# Nanobody substitutions against a HicB-like antitoxin domain

The target was a HicB-like antitoxin of toxin-antitoxin system domain-containing protein from Bacteria candidate phyla.

Target sequence: MQLNLTSQIWKEGKMYVSYNPELDISTCGRTLNEAKKNLKEAIEAFLEEAEKMGTLKQILKESGFVLEKRKWQAPEFLGWERIPIAI

Starting nanobody, numbered sequentially: QVQLVESGGGLVQPGGSLRLSCVDSRSGVNYAVSNWYRQAPGKERELVAALFGNTRTLYADSVKGRFTISRDNAKNTVYLQMRDLKPEDTAVYYCNLREAGSDEFTPWGQGTQVTVSS

Predicted structure:
Amino acid sequence: MQLNLTSQIWKEGKMYVSYNPELDISTCGRTLNEAKKNLKEAIEAFLEEAEKMGTLKQILKESGFVLEKRKWQAPEFLGWERIPIAI
Amino acid sequence: QVQLVESGGGLVQPGGSLRLSCVDSRSGVNYAVSNWYRQAPGKERELVAALFGNTRTLYADSVKGRFTISRDNAKNTVYLQMRDLKPEDTAVYYCNLREAGSDEFTPWGQGTQVTVSS
Repeated sequence: MQLNLTSQIWKEGKMYVSYNPELDISTCGRTLNEAKKNLKEAIEAFLEEAEKMGTLKQILKESGFVLEKRKWQAPEFLGWERIPIAI
Repeated sequence: QVQLVESGGGLVQPGGSLRLSCVDSRSGVNYAVSNWYRQAPGKERELVAALFGNTRTLYADSVKGRFTISRDNAKNTVYLQMRDLKPEDTAVYYCNLREAGSDEFTPWGQGTQVTVSS
């Protein structure tokens, strides 16, 4: 199974935090590349375990994935935007 | 040498609660996976709860809604909060962890015994 998933990365203090919104998975790392790698590893481990438990299909549907021609499709990524807020 | 220590087990009546702890003596470790397993006498070790990265969880159907896995990064500790305990939950509970960047889970420790009995 091949998926293209989102990695959102922020610097929080001295740590880099990475987040996958499609599956709601977050990790961190000491560098940007480490945070990216850690997120990929956590996502892969999650999908493997969900498949073993027989819950993968339900989880993907609940997360907005669509099964099309026997292939799972992640929610369509359309972009990002920074919204300025004044309080 | 990685050293995980499970604790927090004990004897409890049905409907009771316990919180298990799994302490990693190392500091600054990032985990791809944190797991709690259990093994009842004569049965194979089974996954009870898993935490992926810092946020996403999975639970065995038999414990869903009753058990919660969590992690305190400052203490390098993974918890299993168990509520509404049943006799079927009686087992030795083990944690293992897979460090981010590693292909291997930590070795099994001694575990902590949970006994649910009236």

All structures and binding effects described here were computed, not measured.

## The CDR2 region

The first variant, p.Arg56Thr, replaced a binder arginine that hydrogen-bonded to the backbone of target Leu23 and lay against Ile25 and Phe46. The predicted verdict was strongly destabilizing for binding. No reliable complex emerged, perhaps because threonine is too short to cover those hydrophobic residues and reach the backbone.

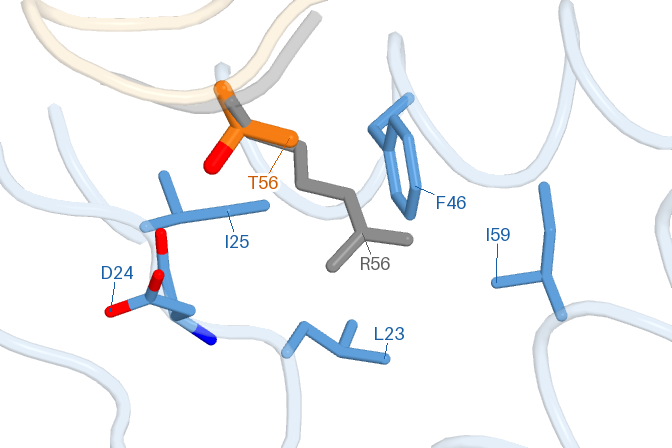
Binder p.Arg56Thr near target Leu23, Ile25 and Phe46, with the old side chain gray, the new one orange and target residues blue. Only one of the repeated predictions is pictured each time, with dashes for its possible hydrogen bonds; the text goes by what most predictions agree on, which may be fewer bonds.

Binder Asn54, changed in p.Asn54Leu, made a backbone-to-backbone hydrogen bond with target Ser26. This was probably a neutral change for predicted binding. Leucine kept the bond, which needs no particular side chain, and added contact with Ser26, Thr27 and Cys28 to no evident benefit.

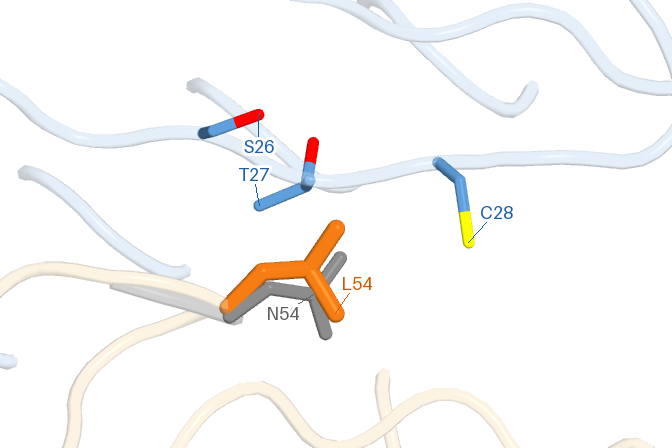
Binder p.Asn54Leu beside target Ser26, Thr27 and Cys28.

In p.Tyr59Ile, the outgoing tyrosine only grazed target Met53. Against the template, meaning the best design so far, the variant was predicted to bind about equally well. Isoleucine made similarly faint contact, suggesting a peripheral position.

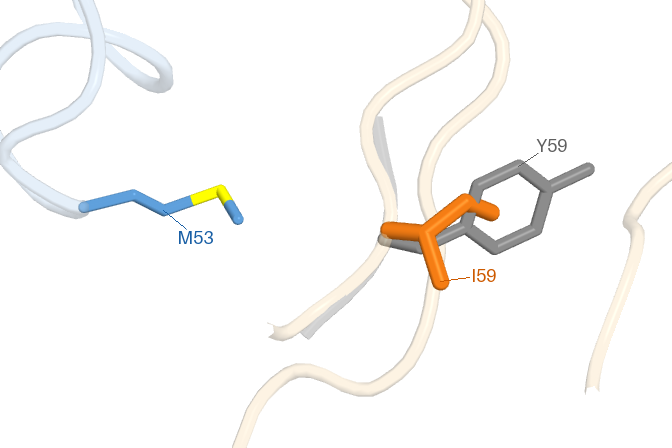
Binder p.Tyr59Ile beside target Met53.

The substitution p.Phe52Leu removed a ring that rested on the target helix at Ala45, Phe46 and Glu49. It greatly weakened predicted binding, and the nanobody found no dependable placement. Leucine is also hydrophobic, so the ring's size and flat shape probably mattered.

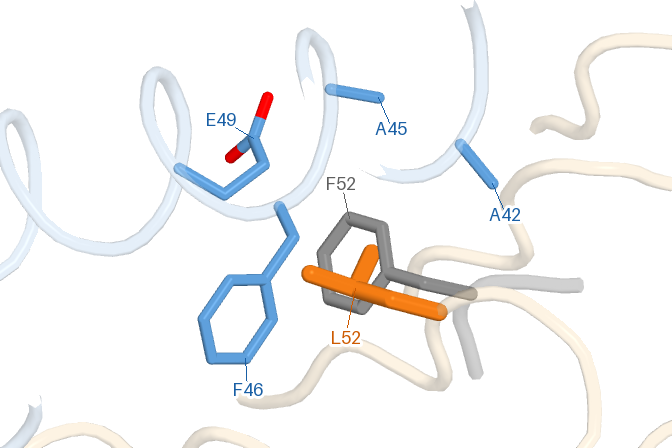
Binder p.Phe52Leu against target Ala42, Ala45, Phe46 and Glu49.

## CDR1 and CDR2 along the target's helix and strand

In CDR1, p.Ala32Pro replaced an alanine that sat against target Glu41. Predicted binding rose, and this variant became the template. Proline touched both Glu41 and Ala42, although binder Ala100 lost its packing against target Asn38. The ring may have filled a little more space while stiffening the loop.

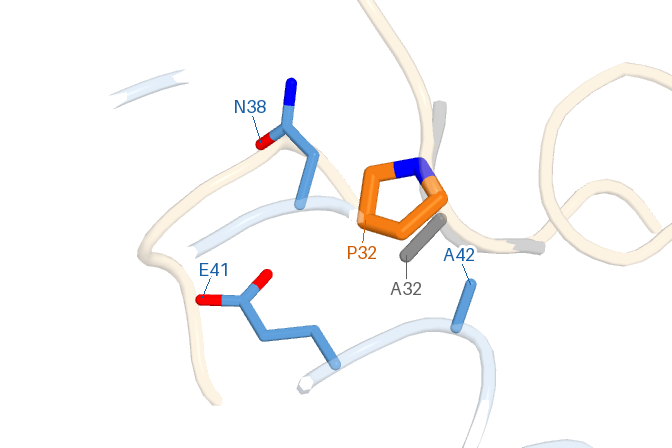
Binder p.Ala32Pro near target Asn38, Glu41 and Ala42.

Consider p.Gly53Gln, at a glycine that lightly brushed target Ser26, Thr27 and Ala42. Expected affinity was sharply lowered, with no convincing bound arrangement. Glutamine probably lacked room between the target's strand and helix.

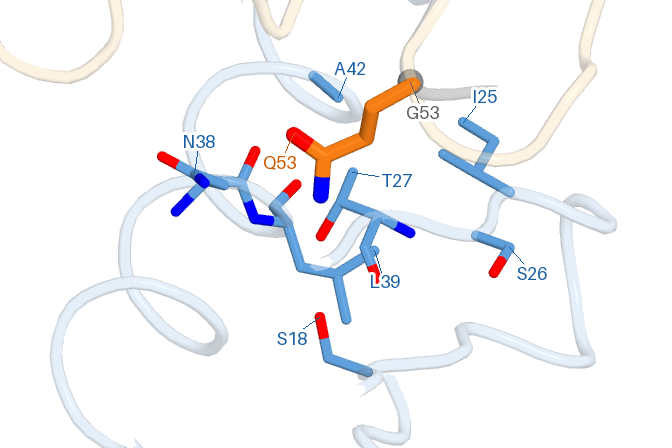
Binder p.Gly53Gln laid onto the earlier design's pose, near target Ser26, Thr27, Asn38 and Ala42.

Next came p.Asn30Asp/p.Gly53Trp/p.Leu58Met. In the template, Asn30 lay against target Cys28 and hydrogen-bonded to its backbone, Gly53 skimmed Ser26, Thr27 and Ala42, and Leu58 nestled among Phe46, Glu49, Ala50 and Met53. The combination was computed to be severely destabilizing and gave no credible complex. Tryptophan's bulk was a plausible cause given the glutamine result, but the three effects could not be separated.

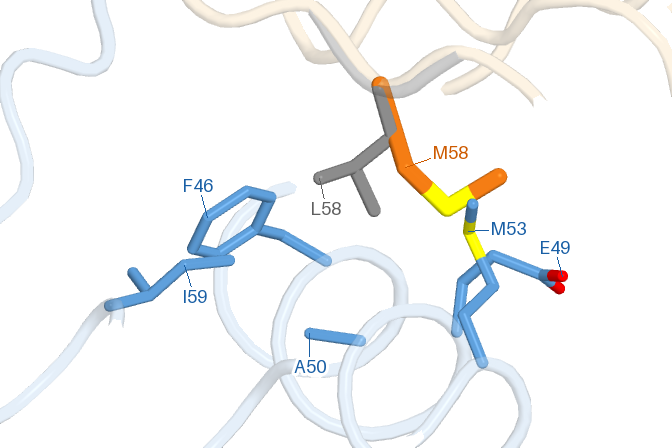
Binder p.Leu58Met laid onto the earlier design's pose, near target Phe46, Glu49, Ala50 and Met53.

With p.Gly53Ser, the same glycine beside target Ser26, Thr27 and Ala42 received a small side chain. The prediction was a much worse binder, again without a settled position. Either the gap admitted no side chain, or the loop needed a backbone shape that glycine adopts most easily.

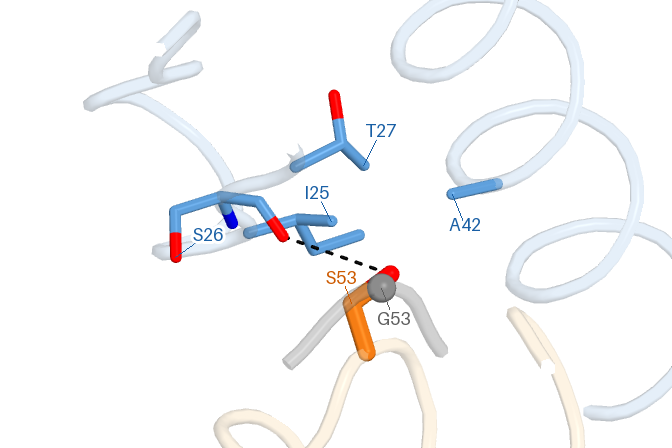
Binder p.Gly53Ser near target Ile25, Ser26, Thr27 and Ala42.

The variant p.Phe52Glu/p.Leu58Lys/p.Tyr59Phe changed both binder residues resting on target Phe46 and Glu49, plus the tyrosine near Met53. It was predicted to be far weaker than the template. No trustworthy complex formed. Burying charges on a largely hydrophobic patch was probably costly, though no single substitution could be blamed.

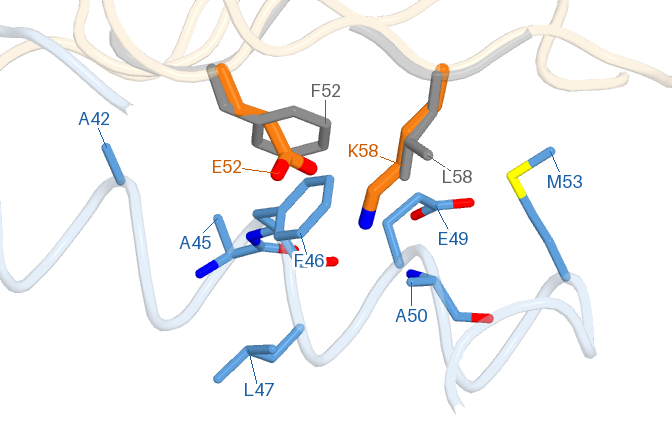
Binder p.Phe52Glu/p.Leu58Lys laid onto the earlier design's pose, near target Ala45, Phe46, Glu49 and Met53.

## CDR3 and its neighboring loops

In CDR3, p.Arg98Pro removed an arginine in marginal contact with target Glu41 and Ala45. This left modelled binding essentially unchanged. Proline made no lasting contact, suggesting the arginine had contributed little. Elsewhere, binder Asn54 gained a hydrogen bond to the backbone of target Ser26, while binder Asn30 lost its bond to Cys28.

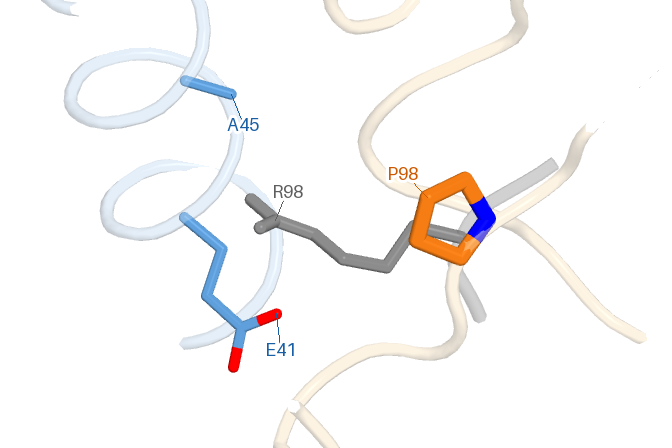
Binder p.Arg98Pro near target Glu41 and Ala45.

Back in CDR2, p.Arg56Ser replaced the arginine lying across target Ile25 and Phe46. Predicted binding dropped steeply, and no clear docking position remained. As with threonine, a short hydroxyl-bearing side chain probably could not replace arginine's long hydrocarbon stem.

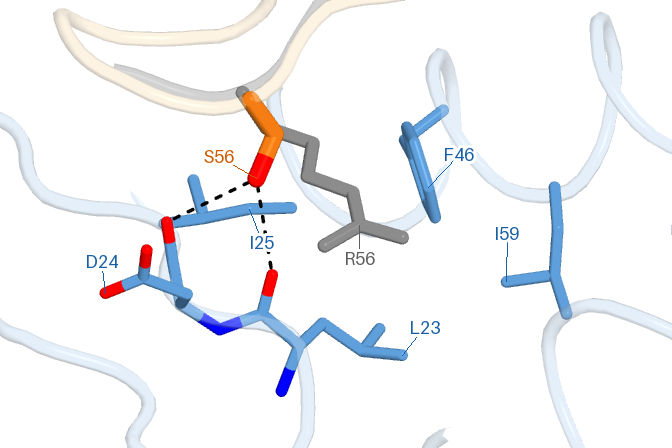
Binder p.Arg56Ser near target Leu23, Ile25 and Phe46.

The variant p.Gly28Asp/p.Thr57Ala/p.Arg98Lys involved all three loops. Binder Gly28 had no persistent target contact, Thr57 just brushed target Phe46, and Arg98 grazed Glu41 and Ala45. Expected affinity was raised, and all three substitutions entered the template. Asp28 now lay against target Arg30, Lys98 formed a salt bridge with target Glu41, and Ala57 made no consistent contact. Pairing opposite charges may explain the gain, but none of these substitutions was tested alone.

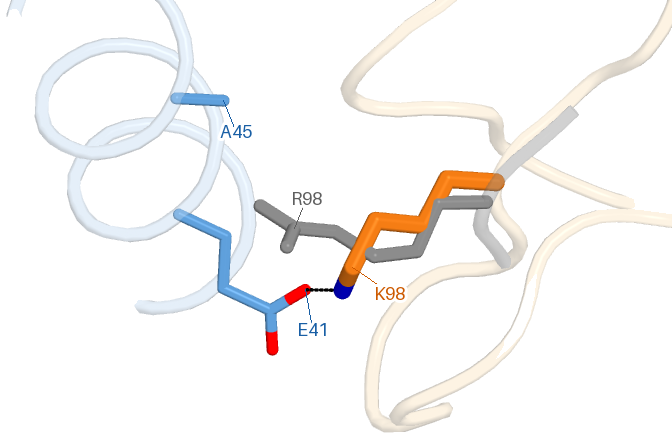
Binder p.Arg98Lys near target Glu41 and Ala45.

In p.Ala100Pro, the outgoing alanine had only slight contact with target Asn38 and Glu41. The predicted effect was stabilizing for binding, and the proline was carried forward. Its own contacts stayed faint, but the backbone of binder Asn30 gained a hydrogen bond to target Asn38. The benefit may have been indirect, with a stiffer CDR3 helping to position CDR1.

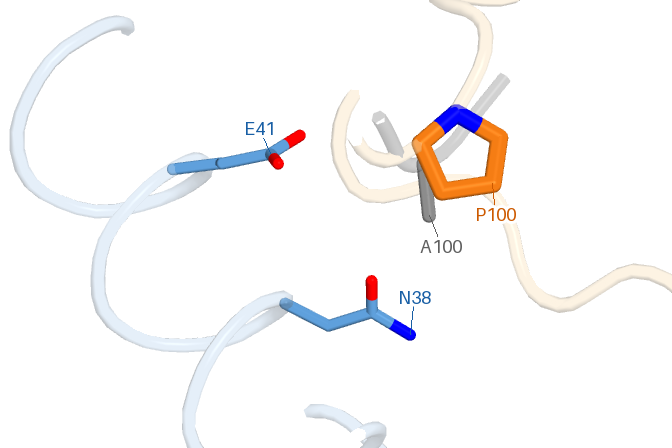
Binder p.Ala100Pro near target Asn38 and Glu41.

Then p.Pro100Thr exchanged that proline, still at the fringe of target Asn38 and Glu41. The change was probably neutral for computed binding, so proline stayed. Threonine pressed against target Lys37 and Asn38 and hydrogen-bonded to the latter, while binder Asn30 lost its own bond to Asn38 and its packing on Cys28. The gains and losses apparently cancelled.

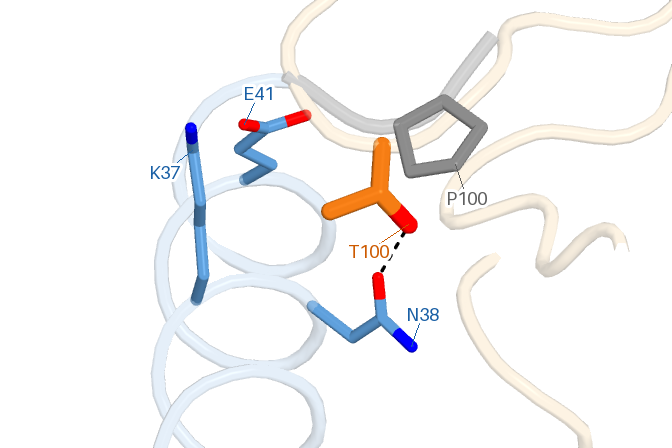
Binder p.Pro100Thr near target Lys37, Asn38 and Glu41.

## CDR2 at the target's strand

The substitution p.Asn54Leu reappeared on the updated template, where the asparagine's backbone still bonded to that of target Ser26. The variant was predicted to be an equally good binder and was not kept. The bond again survived, supporting the idea that the main chain did the work here.

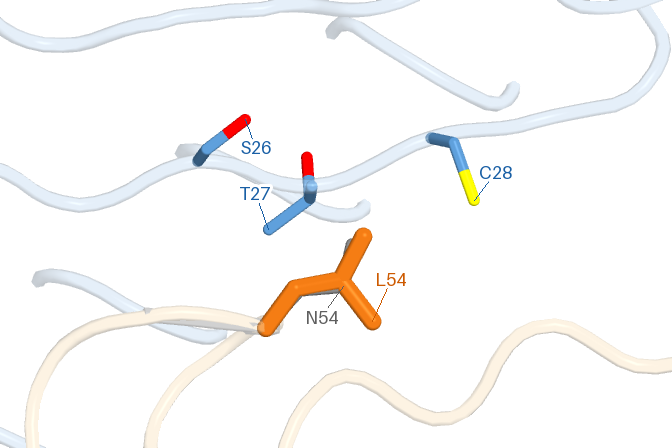
Binder p.Asn54Leu in the updated template, beside target Ser26, Thr27 and Cys28.

Next door, p.Thr55Gly removed a threonine that hydrogen-bonded to the backbones of target Asp24 and Ser26 and rested against Ser26. It markedly weakened predicted binding. Glycine held no stable contact, and farther away binder Asp28 lost its packing on target Arg30 and binder Asn30 its hydrogen bond to Glu34. Threonine's hydroxyl probably anchored the loop to the strand, helping to orient the whole nanobody.

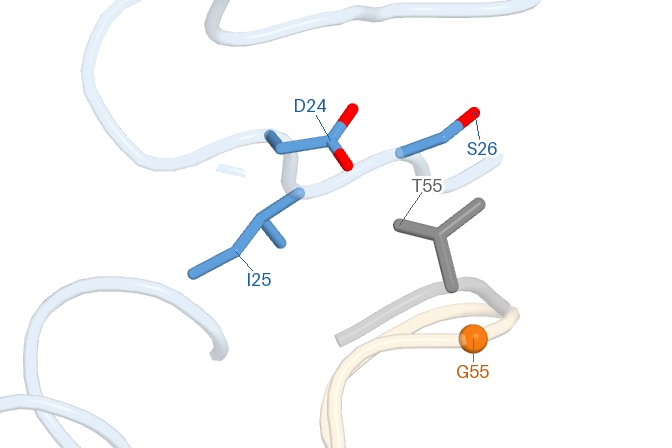
Binder p.Thr55Gly beside target Asp24, Ile25 and Ser26.

## What the target wants from a binder

The best design was p.Gly28Asp/p.Ala32Pro/p.Thr57Ala/p.Arg98Lys/p.Ala100Pro. It was predicted to bind far better than the starting nanobody, with moderate confidence in the modelled interface.

Final sequence: QVQLVESGGGLVQPGGSLRLSCVDSRSDVNYPVSNWYRQAPGKERELVAALFGNTRALYADSVKGRFTISRDNAKNTVYLQMRDLKPEDTAVYYCNLKEPGSDEFTPWGQGTQVTVSS

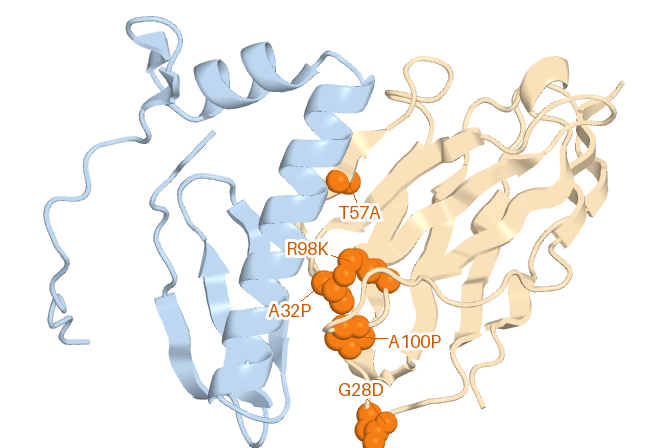
The final complex, with the target pale blue, the binder pale orange and side chains that differ from the start as orange spheres.

The predictions favored preserving the binder's CDR2 core: aromatic Phe52 on the target helix, side-chain-free Gly53, Thr55 bonding to the strand backbone, and long Arg56 across target Ile25 and Phe46. Binder Leu58 shared that hydrophobic patch, although it was never changed alone. Binder positions 54 and 59 tolerated the hydrophobic replacements tried, without benefit.

Around this core, the predictions favored binder Pro32 against target Glu41 and Ala42, and proline or threonine at binder position 100 near target Asn38. They also favored the combination that included acidic Asp28 beside target Arg30 and basic Lys98 beside target Glu41. They argued against shrinking binder residues 52, 55 or 56, adding a side chain at 53 and, less certainly, putting charges at 52 and 58.